# Substitutions in an antibody Fv modelled against an archaeal metal-binding protein

The target was a metal-binding protein from Archaea, or possibly one domain of it. The site comprised helical surfaces and their adjoining loops.

Target sequence: MYKDELIQVHHLLLCLMKFLLDNGAPQSYFEDYLALSISPHHIHKTKAEHKYAILALSSGISQVLAENSDLVPQTLFQRLRQLSIRAKKELR

Starting Fv: VH: EVQLVQSGAEVKKPGASVKVSCKASGYNSTSTMTHWVRQAPGQGLEWIGGILRNYGLEFYRRKFQGRVTMTADTSTSTVYMELSSLRSEDTAVYYCARTPVGLADAFLYWGQGTLVTVSS VL: DVQVTQSPSSLSASVGDRVTITCRSSQSLLRKRGKNHLSWYLHKPGKAPQLLIYEASKRLSGVPDRFSGSGSGTDFTLTISSLQPEDFATYYCQQQGYLSKTFGQGTKVEIK

Predicted starting complex, target first:
Amino acid sequence: MYKDELIQVHHLLLCLMKFLLDNGAPQSYFEDYLALSISPHHIHKTKAEHKYAILALSSGISQVLAENSDLVPQTLFQRLRQLSIRAKKELR
Amino acid sequence: EVQLVQSGAEVKKPGASVKVSCKASGYNSTSTMTHWVRQAPGQGLEWIGGILRNYGLEFYRRKFQGRVTMTADTSTSTVYMELSSLRSEDTAVYYCARTPVGLADAFLYWGQGTLVTVSS
Amino acid sequence: DVQVTQSPSSLSASVGDRVTITCRSSQSLLRKRGKNHLSWYLHKPGKAPQLLIYEASKRLSGVPDRFSGSGSGTDFTLTISSLQPEDFATYYCQQQGYLSKTFGQGTKVEIK
């Protein structure tokens, strides 16, 4: 996957994090991601750094969805869960 | 150890805006949320919103949506809260607070408070 | 918004007394990871609020062991085992399990 495509995936997952936080998810689900201090706007950071950020962010999203199925409508919940699982796998 | 230092007291007329600053010093932590909380005279604590400054993400309580704006200046480690269309019930002490990693989103570090008085 | 309700609103006590303050949430603050997203604060006039307890029962480093928190889900308790002169203050619970970050209305502990 090209670096620009990784940054786009990273940005999409950040938007999903924002959505989940707005709907009541505790910030603590994303501690590992936030500790990296890597955002999609850091275009100068390496491909590997963005991959690490995506993995941490996907893990946080998956844990929110597994533990808080009432945060979103059931059909959207299943779609978000599948997107999170697929994002983890696409990193190799 | 983080210290949060807020700007000084303000007196405003109804309809005006106020911008309160919160400057962090000391501890160079990960990207954690900075929150704003107020207490009106004789009232309890009320959460207004928060900002994740390194990500450009802001979160506002619905009651304040459209009247509050939170911004950050990372070069000075300062977060700002601006409240517009002020009313007398906005008279309060405004606090900034930060959640460090590992405390389940608890508010550990607090600024000294900024009194905003809105008088007609 | 998730509501948290404290009881009592105020109380009078003497130095050495055992004080109990309760906090009830309109929704469970227990997540599947087994953590309760509830904190307790002490607030004195002219000072910033001070964190005492996080995760319902974990005492912040430096907080005297006379302060303890208990409870899970929707019902929580702050206990001061032997009230000291510096403990006369207003106490707040706060939920962090939902976006609103709602505080209880406060419990004022006054000298008898």

Numbering ran sequentially along each chain, without an antibody numbering scheme. All structures and binding effects were computed, and none of the binders was made or assayed.

Initially, heavy-chain CDR-H2 covered a largely hydrophobic patch around target L14, K18, L21, Y33 and L34, while CDR-H3 met target Q27, S28 and E31. Light-chain CDR-L1 reached target P26, Y29 and A66 to N68. Each design was built on and compared with the template, meaning the best sequence up to that point.

## 1. Light-chain H37Y

Light-chain H37, in CDR-L1, rested against target P26. If H37Y was made, binding was predicted to be comparable. The tyrosine kept that contact and also packed against and hydrogen-bonded to target S28, without evident benefit. The template was unchanged.

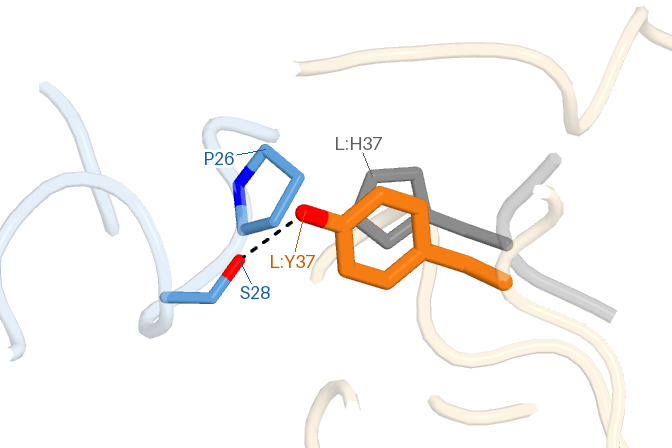
Light-chain H37Y with target P26 and S28, showing the old side chain in gray, the new in orange and target residues in blue. Only one of the repeated predictions is pictured each time, with dashes for its possible hydrogen bonds; the text counts only contacts that most of the models share.

## 2. Heavy-chain L52A

Heavy-chain L52, in CDR-H2, made glancing contact with target M17, L21, Q27 and L34. When introduced, L52A severely impaired predicted binding and was discarded. No reliable bound arrangement emerged. Leucine may have filled a hydrophobic space that alanine was too small to occupy.

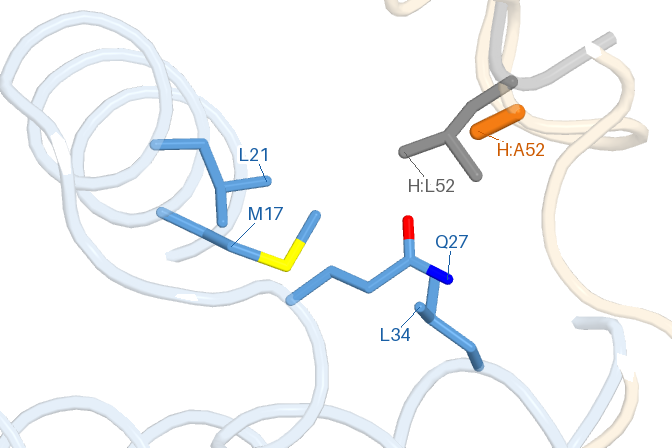
Heavy-chain L52A with target M17, L21, Q27 and L34.

## 3. Heavy-chain S31Y

Heavy-chain S31, in CDR-H1, lay just within reach of target L34 and S37. Bearing S31Y, the Fv was expected to bind far less strongly, so serine was kept. The variant could not be placed with confidence, perhaps because an aromatic ring was too bulky this close to the target.

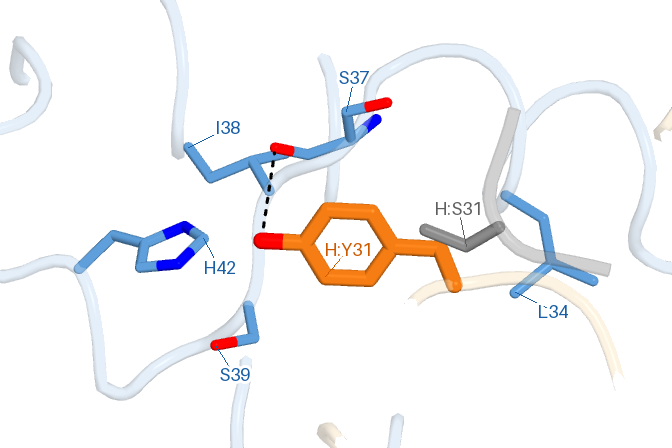
Heavy-chain S31Y with target L34, S37, I38, S39 and H42.

## 4. Light-chain Q96V

Q96V replaced a light-chain CDR-L3 glutamine that grazed target P26. The resulting Fv was a tighter predicted binder and became the template. Valine made no persistent target contact, so the contacts did not explain the gain. An indirect effect on loop conformation was possible.

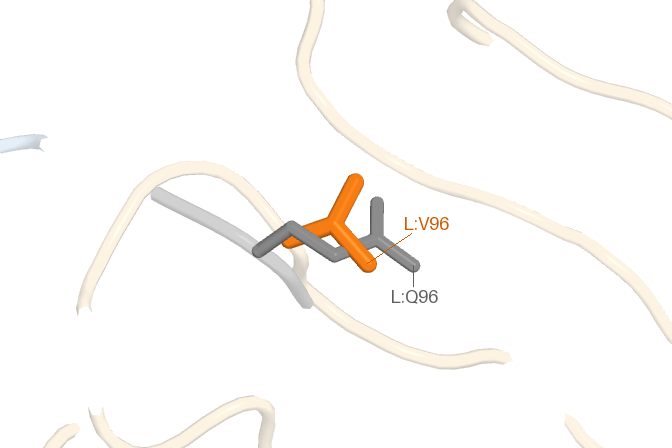
Light-chain Q96V, with the previous binder superposed on the new pose and no target residue near enough to draw.

## 5. Light-chain R33K

In the new template, light-chain R33 of CDR-L1 only brushed target Q63. If R33K was made, modelled binding remained similar. Lysine preserved the positive charge, packed against target Q63 and formed a backbone hydrogen bond to target E67, while heavy-chain D105 gained a bond to the target S28 backbone. The substitution was not adopted.

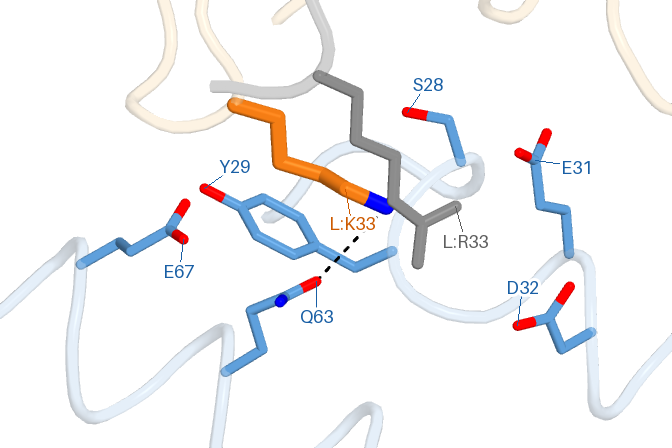
Light-chain R33K with target S28, Y29, E31, D32, Q63 and E67.

## 6. Heavy-chain Y55T

Heavy-chain Y55, in CDR-H2, nestled against target L14, Y33, L34 and S39. Introducing Y55T greatly weakened predicted binding, and the template stood. The complex was poorly defined, probably because the short threonine could not span the nonpolar surface that the ring had covered.

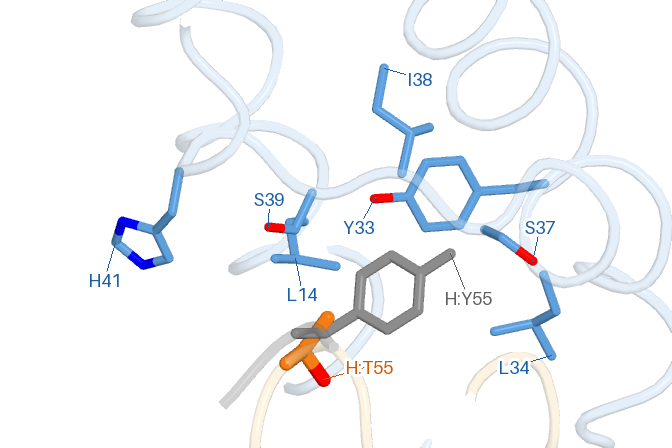
Heavy-chain Y55T with nearby target residues, including L14, Y33, L34 and S39.

## 7. Light-chain R33S

R33S shortened the light-chain arginine that skimmed target Q63 and removed its charge. With this substitution, the Fv was predicted to bind much less strongly, and arginine stayed. No dependable pose was obtained, and the marginal original contact did not account for so large a loss.

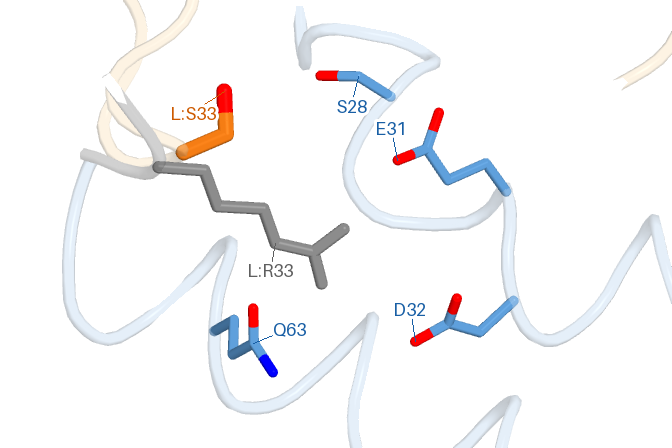
Light-chain R33S superposed on the template pose, with target S28, E31, D32 and Q63.

## 8. Heavy-chain Y55I

Y55I put an aliphatic side chain in place of the heavy-chain ring contacting target L14, Y33, L34 and S39. The result was a far looser predicted binder than the template and was set aside. Its position on the target was uncertain. Together with Y55T, this suggested a need for the ring's size and flat shape, beyond hydrophobicity alone.

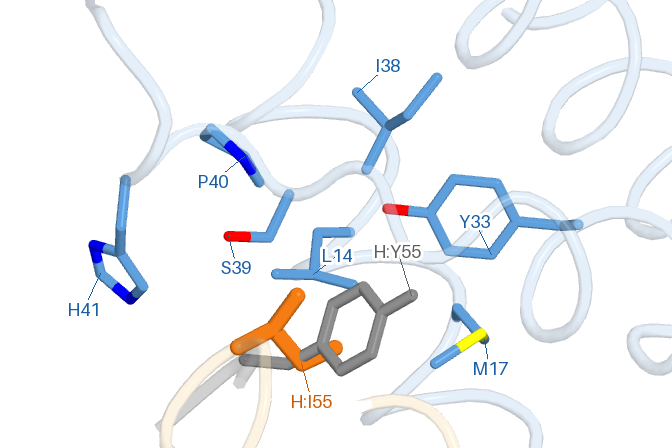
Heavy-chain Y55I superposed on the template pose, with target residues including L14, M17, Y33 and S39.

## 9. Light-chain G97K

Light-chain G97, in CDR-L3, shared a backbone-to-backbone hydrogen bond with target Q27. If G97K was made, binding was expected to be far poorer, so glycine was retained. No convincing complex was modelled. A long side chain may have crowded the target loop or disfavored a backbone conformation accessible to glycine.

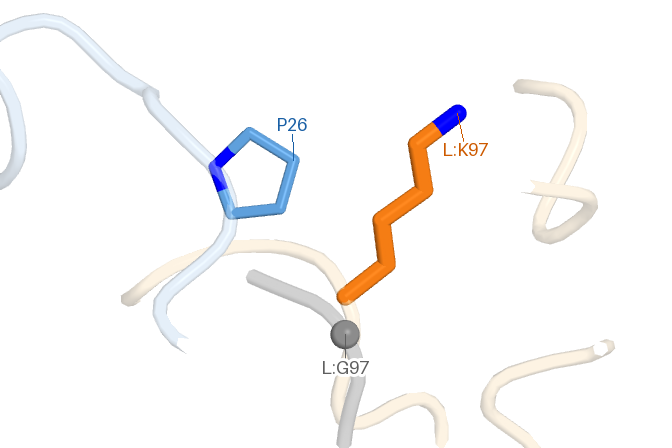
Light-chain G97K superposed on the template pose, with target P26.

## 10. Heavy-chain N28T/R53A and light-chain H37Y

Heavy-chain N28 (CDR-H1) and R53 (CDR-H2) had no lasting target contacts, and light-chain H37 now lightly touched target S28. When introduced together, the substitutions improved predicted binding, and all three entered the template.

Neither new heavy-chain residue engaged the target consistently. Light-chain Y37 lay against target P26 and hydrogen-bonded to target S28, whose backbone also gained a bond from heavy-chain D105. Aromatic rings generally pack well against proline, but H37Y alone had been neutral in the starting Fv, so no single substitution could be credited.

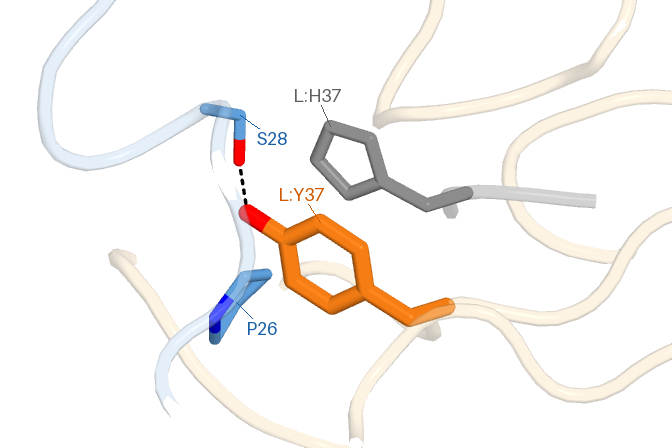
Light-chain H37Y with target P26 and S28.

## 11. Heavy-chain S31Y and light-chain V96W/G97Y

Heavy-chain S31 now hydrogen-bonded to the target L34 backbone and packed against target S37. Light-chain V96 grazed target P26, and light-chain G97 grazed target G24 and P26. Bearing all three substitutions, the Fv was predicted to bind far less strongly and was not retained.

Heavy-chain Y31 kept only the target S37 contact. Light-chain W96 brushed target Q27, while light-chain Y97 met target P26 and hydrogen-bonded to target N68. Heavy-chain L52 gained packing against target L34, but hydrogen bonds to target S39, Q27 and Q63 disappeared. The combined bulk may have displaced neighboring loops.

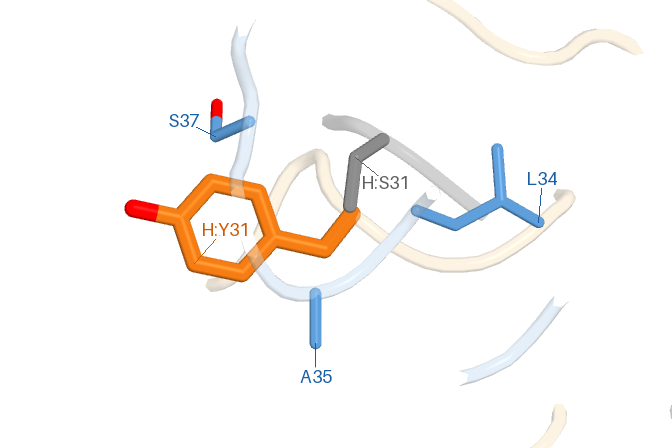
Heavy-chain S31Y with target L34, A35 and S37.

## 12. Heavy-chain F59W

F59W enlarged a heavy-chain CDR-H2 ring seated on target K18, L21 and D22. The resulting Fv was modelled as a much looser binder, and phenylalanine was kept. Tryptophan still packed against target K18 and L21 and hydrogen-bonded to D22, but light-chain R33 lost its bond to target Q63. Accommodating the larger ring possibly shifted the Fv.

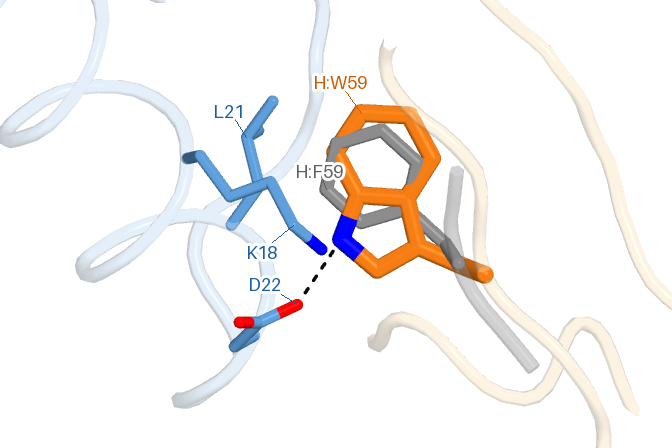
Heavy-chain F59W with target K18, L21 and D22.

## 13. Heavy-chain S31D

S31D replaced the heavy-chain serine that bonded to the target L34 backbone and touched target S37. If it was made, binding was predicted to be poorer, leaving the template unchanged. Aspartate retained only slight contact with target L34, although heavy-chain T30 and L52 gained packing against target A35 and L34, respectively. The loss plausibly arose because a carboxylate cannot donate a hydrogen bond to a backbone carbonyl.

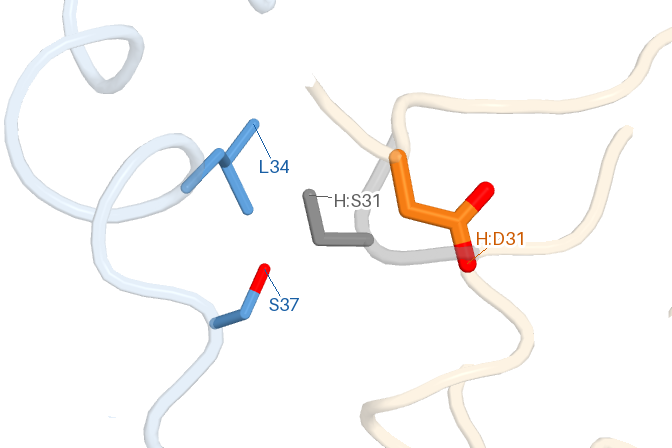
Heavy-chain S31D with target L34 and S37.

## 14. Heavy-chain Y55T/L57W and light-chain V96M

In heavy-chain CDR-H2, Y55 covered target L14, Y33, L34 and S39, and L57 lay against target L14 and K18. Light-chain V96 scarcely reached target P26. When combined, the substitutions sharply impaired computed binding and were dropped. No trustworthy pose resulted. Y55T had been damaging alone and may have sufficed, leaving the other two effects unresolved.

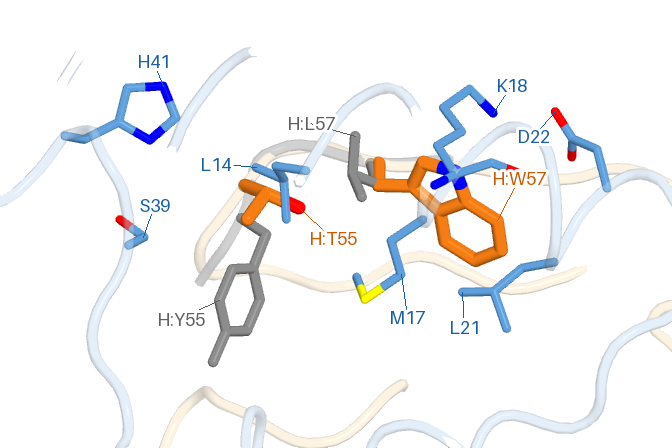
Heavy-chain Y55T/L57W superposed on the template pose, with target residues including L14, K18, L21 and S39.

## 15. Light-chain R33N

Light-chain R33 hydrogen-bonded to target Q63 in this template. Bearing R33N, the Fv was predicted to bind more strongly and became the template. Asparagine packed against target Y29 instead. Since lysine had been neutral and serine strongly unfavorable, shortening or charge removal alone seemed an unlikely explanation. The amide may have fitted the ring particularly well, although those variants had used an earlier template.

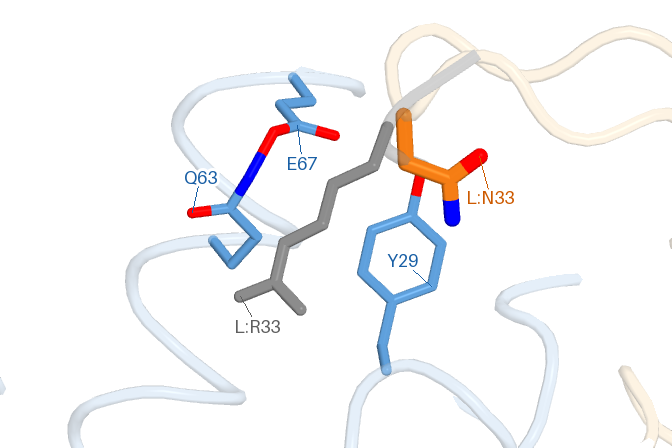
Light-chain R33N with target Y29, Q63 and E67.

## 16. Heavy-chain V101Y

V101Y replaced a heavy-chain CDR-H3 valine resting on target E31. The outcome was a looser predicted binder, and valine remained. Tyrosine contacted target E31, L34 and A35 and hydrogen-bonded to the L34 backbone. However, heavy-chain S31 lost its packing with target S37, light-chain N33 lost that with target Y29, and heavy-chain D105 approached the similarly charged target E31. These costs probably outweighed the local gains.

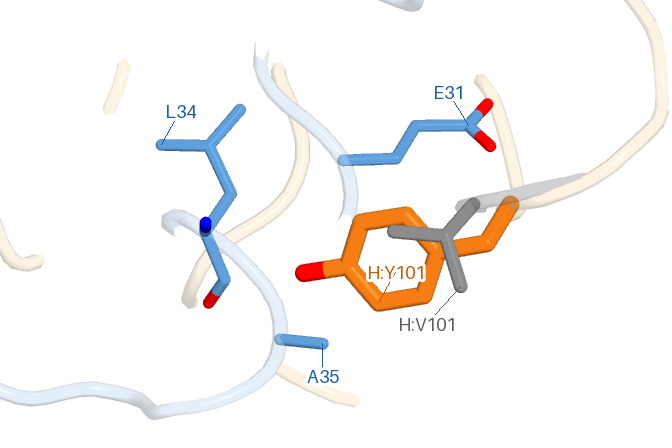
Heavy-chain V101Y with target E31, L34 and A35.

## 17. Heavy-chain L52V/L57I and light-chain L99M

Heavy-chain L52 skimmed target M17, L21 and Q27, heavy-chain L57 contacted target L14 and K18, and light-chain L99 (CDR-L3) lay against target D22. If all three substitutions were made, binding was expected to be far poorer, and none was kept. The binding mode was uncertain. Branching nearer the backbone may have disturbed CDR-H2, but the individual effects could not be separated.

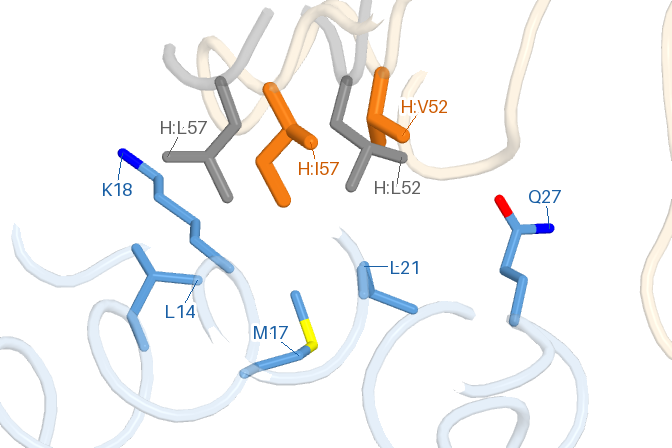
Heavy-chain L52V/L57I with target L14, M17, K18, L21 and Q27.

## Final design and interface preferences

Design 15 was the best overall, carrying heavy-chain N28T/R53A and light-chain R33N/H37Y/Q96V. Its interface was modelled with confidence, and its predicted binding was far better than that of the starting Fv.

Final Fv: VH: EVQLVQSGAEVKKPGASVKVSCKASGYTSTSTMTHWVRQAPGQGLEWIGGILANYGLEFYRRKFQGRVTMTADTSTSTVYMELSSLRSEDTAVYYCARTPVGLADAFLYWGQGTLVTVSS VL: DVQVTQSPSSLSASVGDRVTITCRSSQSLLRKNGKNYLSWYLHKPGKAPQLLIYEASKRLSGVPDRFSGSGSGTDFTLTISSLQPEDFATYYCQQVGYLSKTFGQGTKVEIK

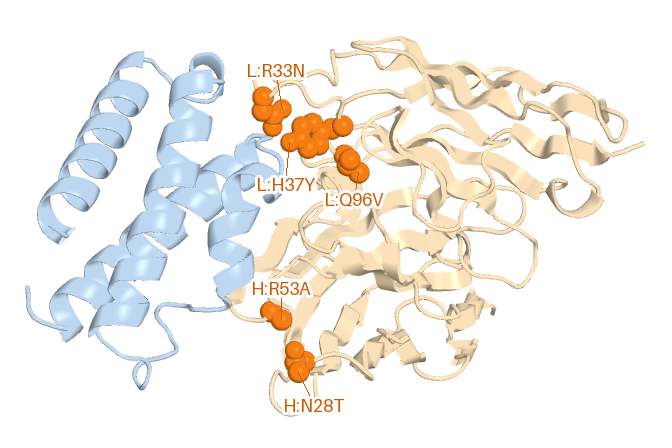
The final complex, with the target in pale blue, the binder in pale orange and side chains differing from the start as orange spheres.

On the hydrophobic patch, the predictions favored heavy-chain tyrosine at 55, phenylalanine at 59 and leucine at 52. Heavy-chain L57 and light-chain L99 added packing but were never varied alone. Near target E31, L34 and S37, the preference was for a small hydrogen-bond donor at heavy-chain 31 and a compact valine at heavy-chain 101. Heavy-chain D105, never substituted, bonded to the backbone of target Q27 and S28.

Around target P26 to Y29, the favored light chain had asparagine at 33, valine at 96 and glycine at 97, along with a tyrosine at 37 that accompanied a gain only in combination.

The predictions argued against removing the heavy-chain Y55 ring, truncating heavy-chain L52, placing serine at light-chain 33, or adding bulk at heavy-chain 31, 59 and 101 or light-chain 97. They generally favored preserving the fit across both chains over gaining a local hydrogen bond at the expense of contacts elsewhere.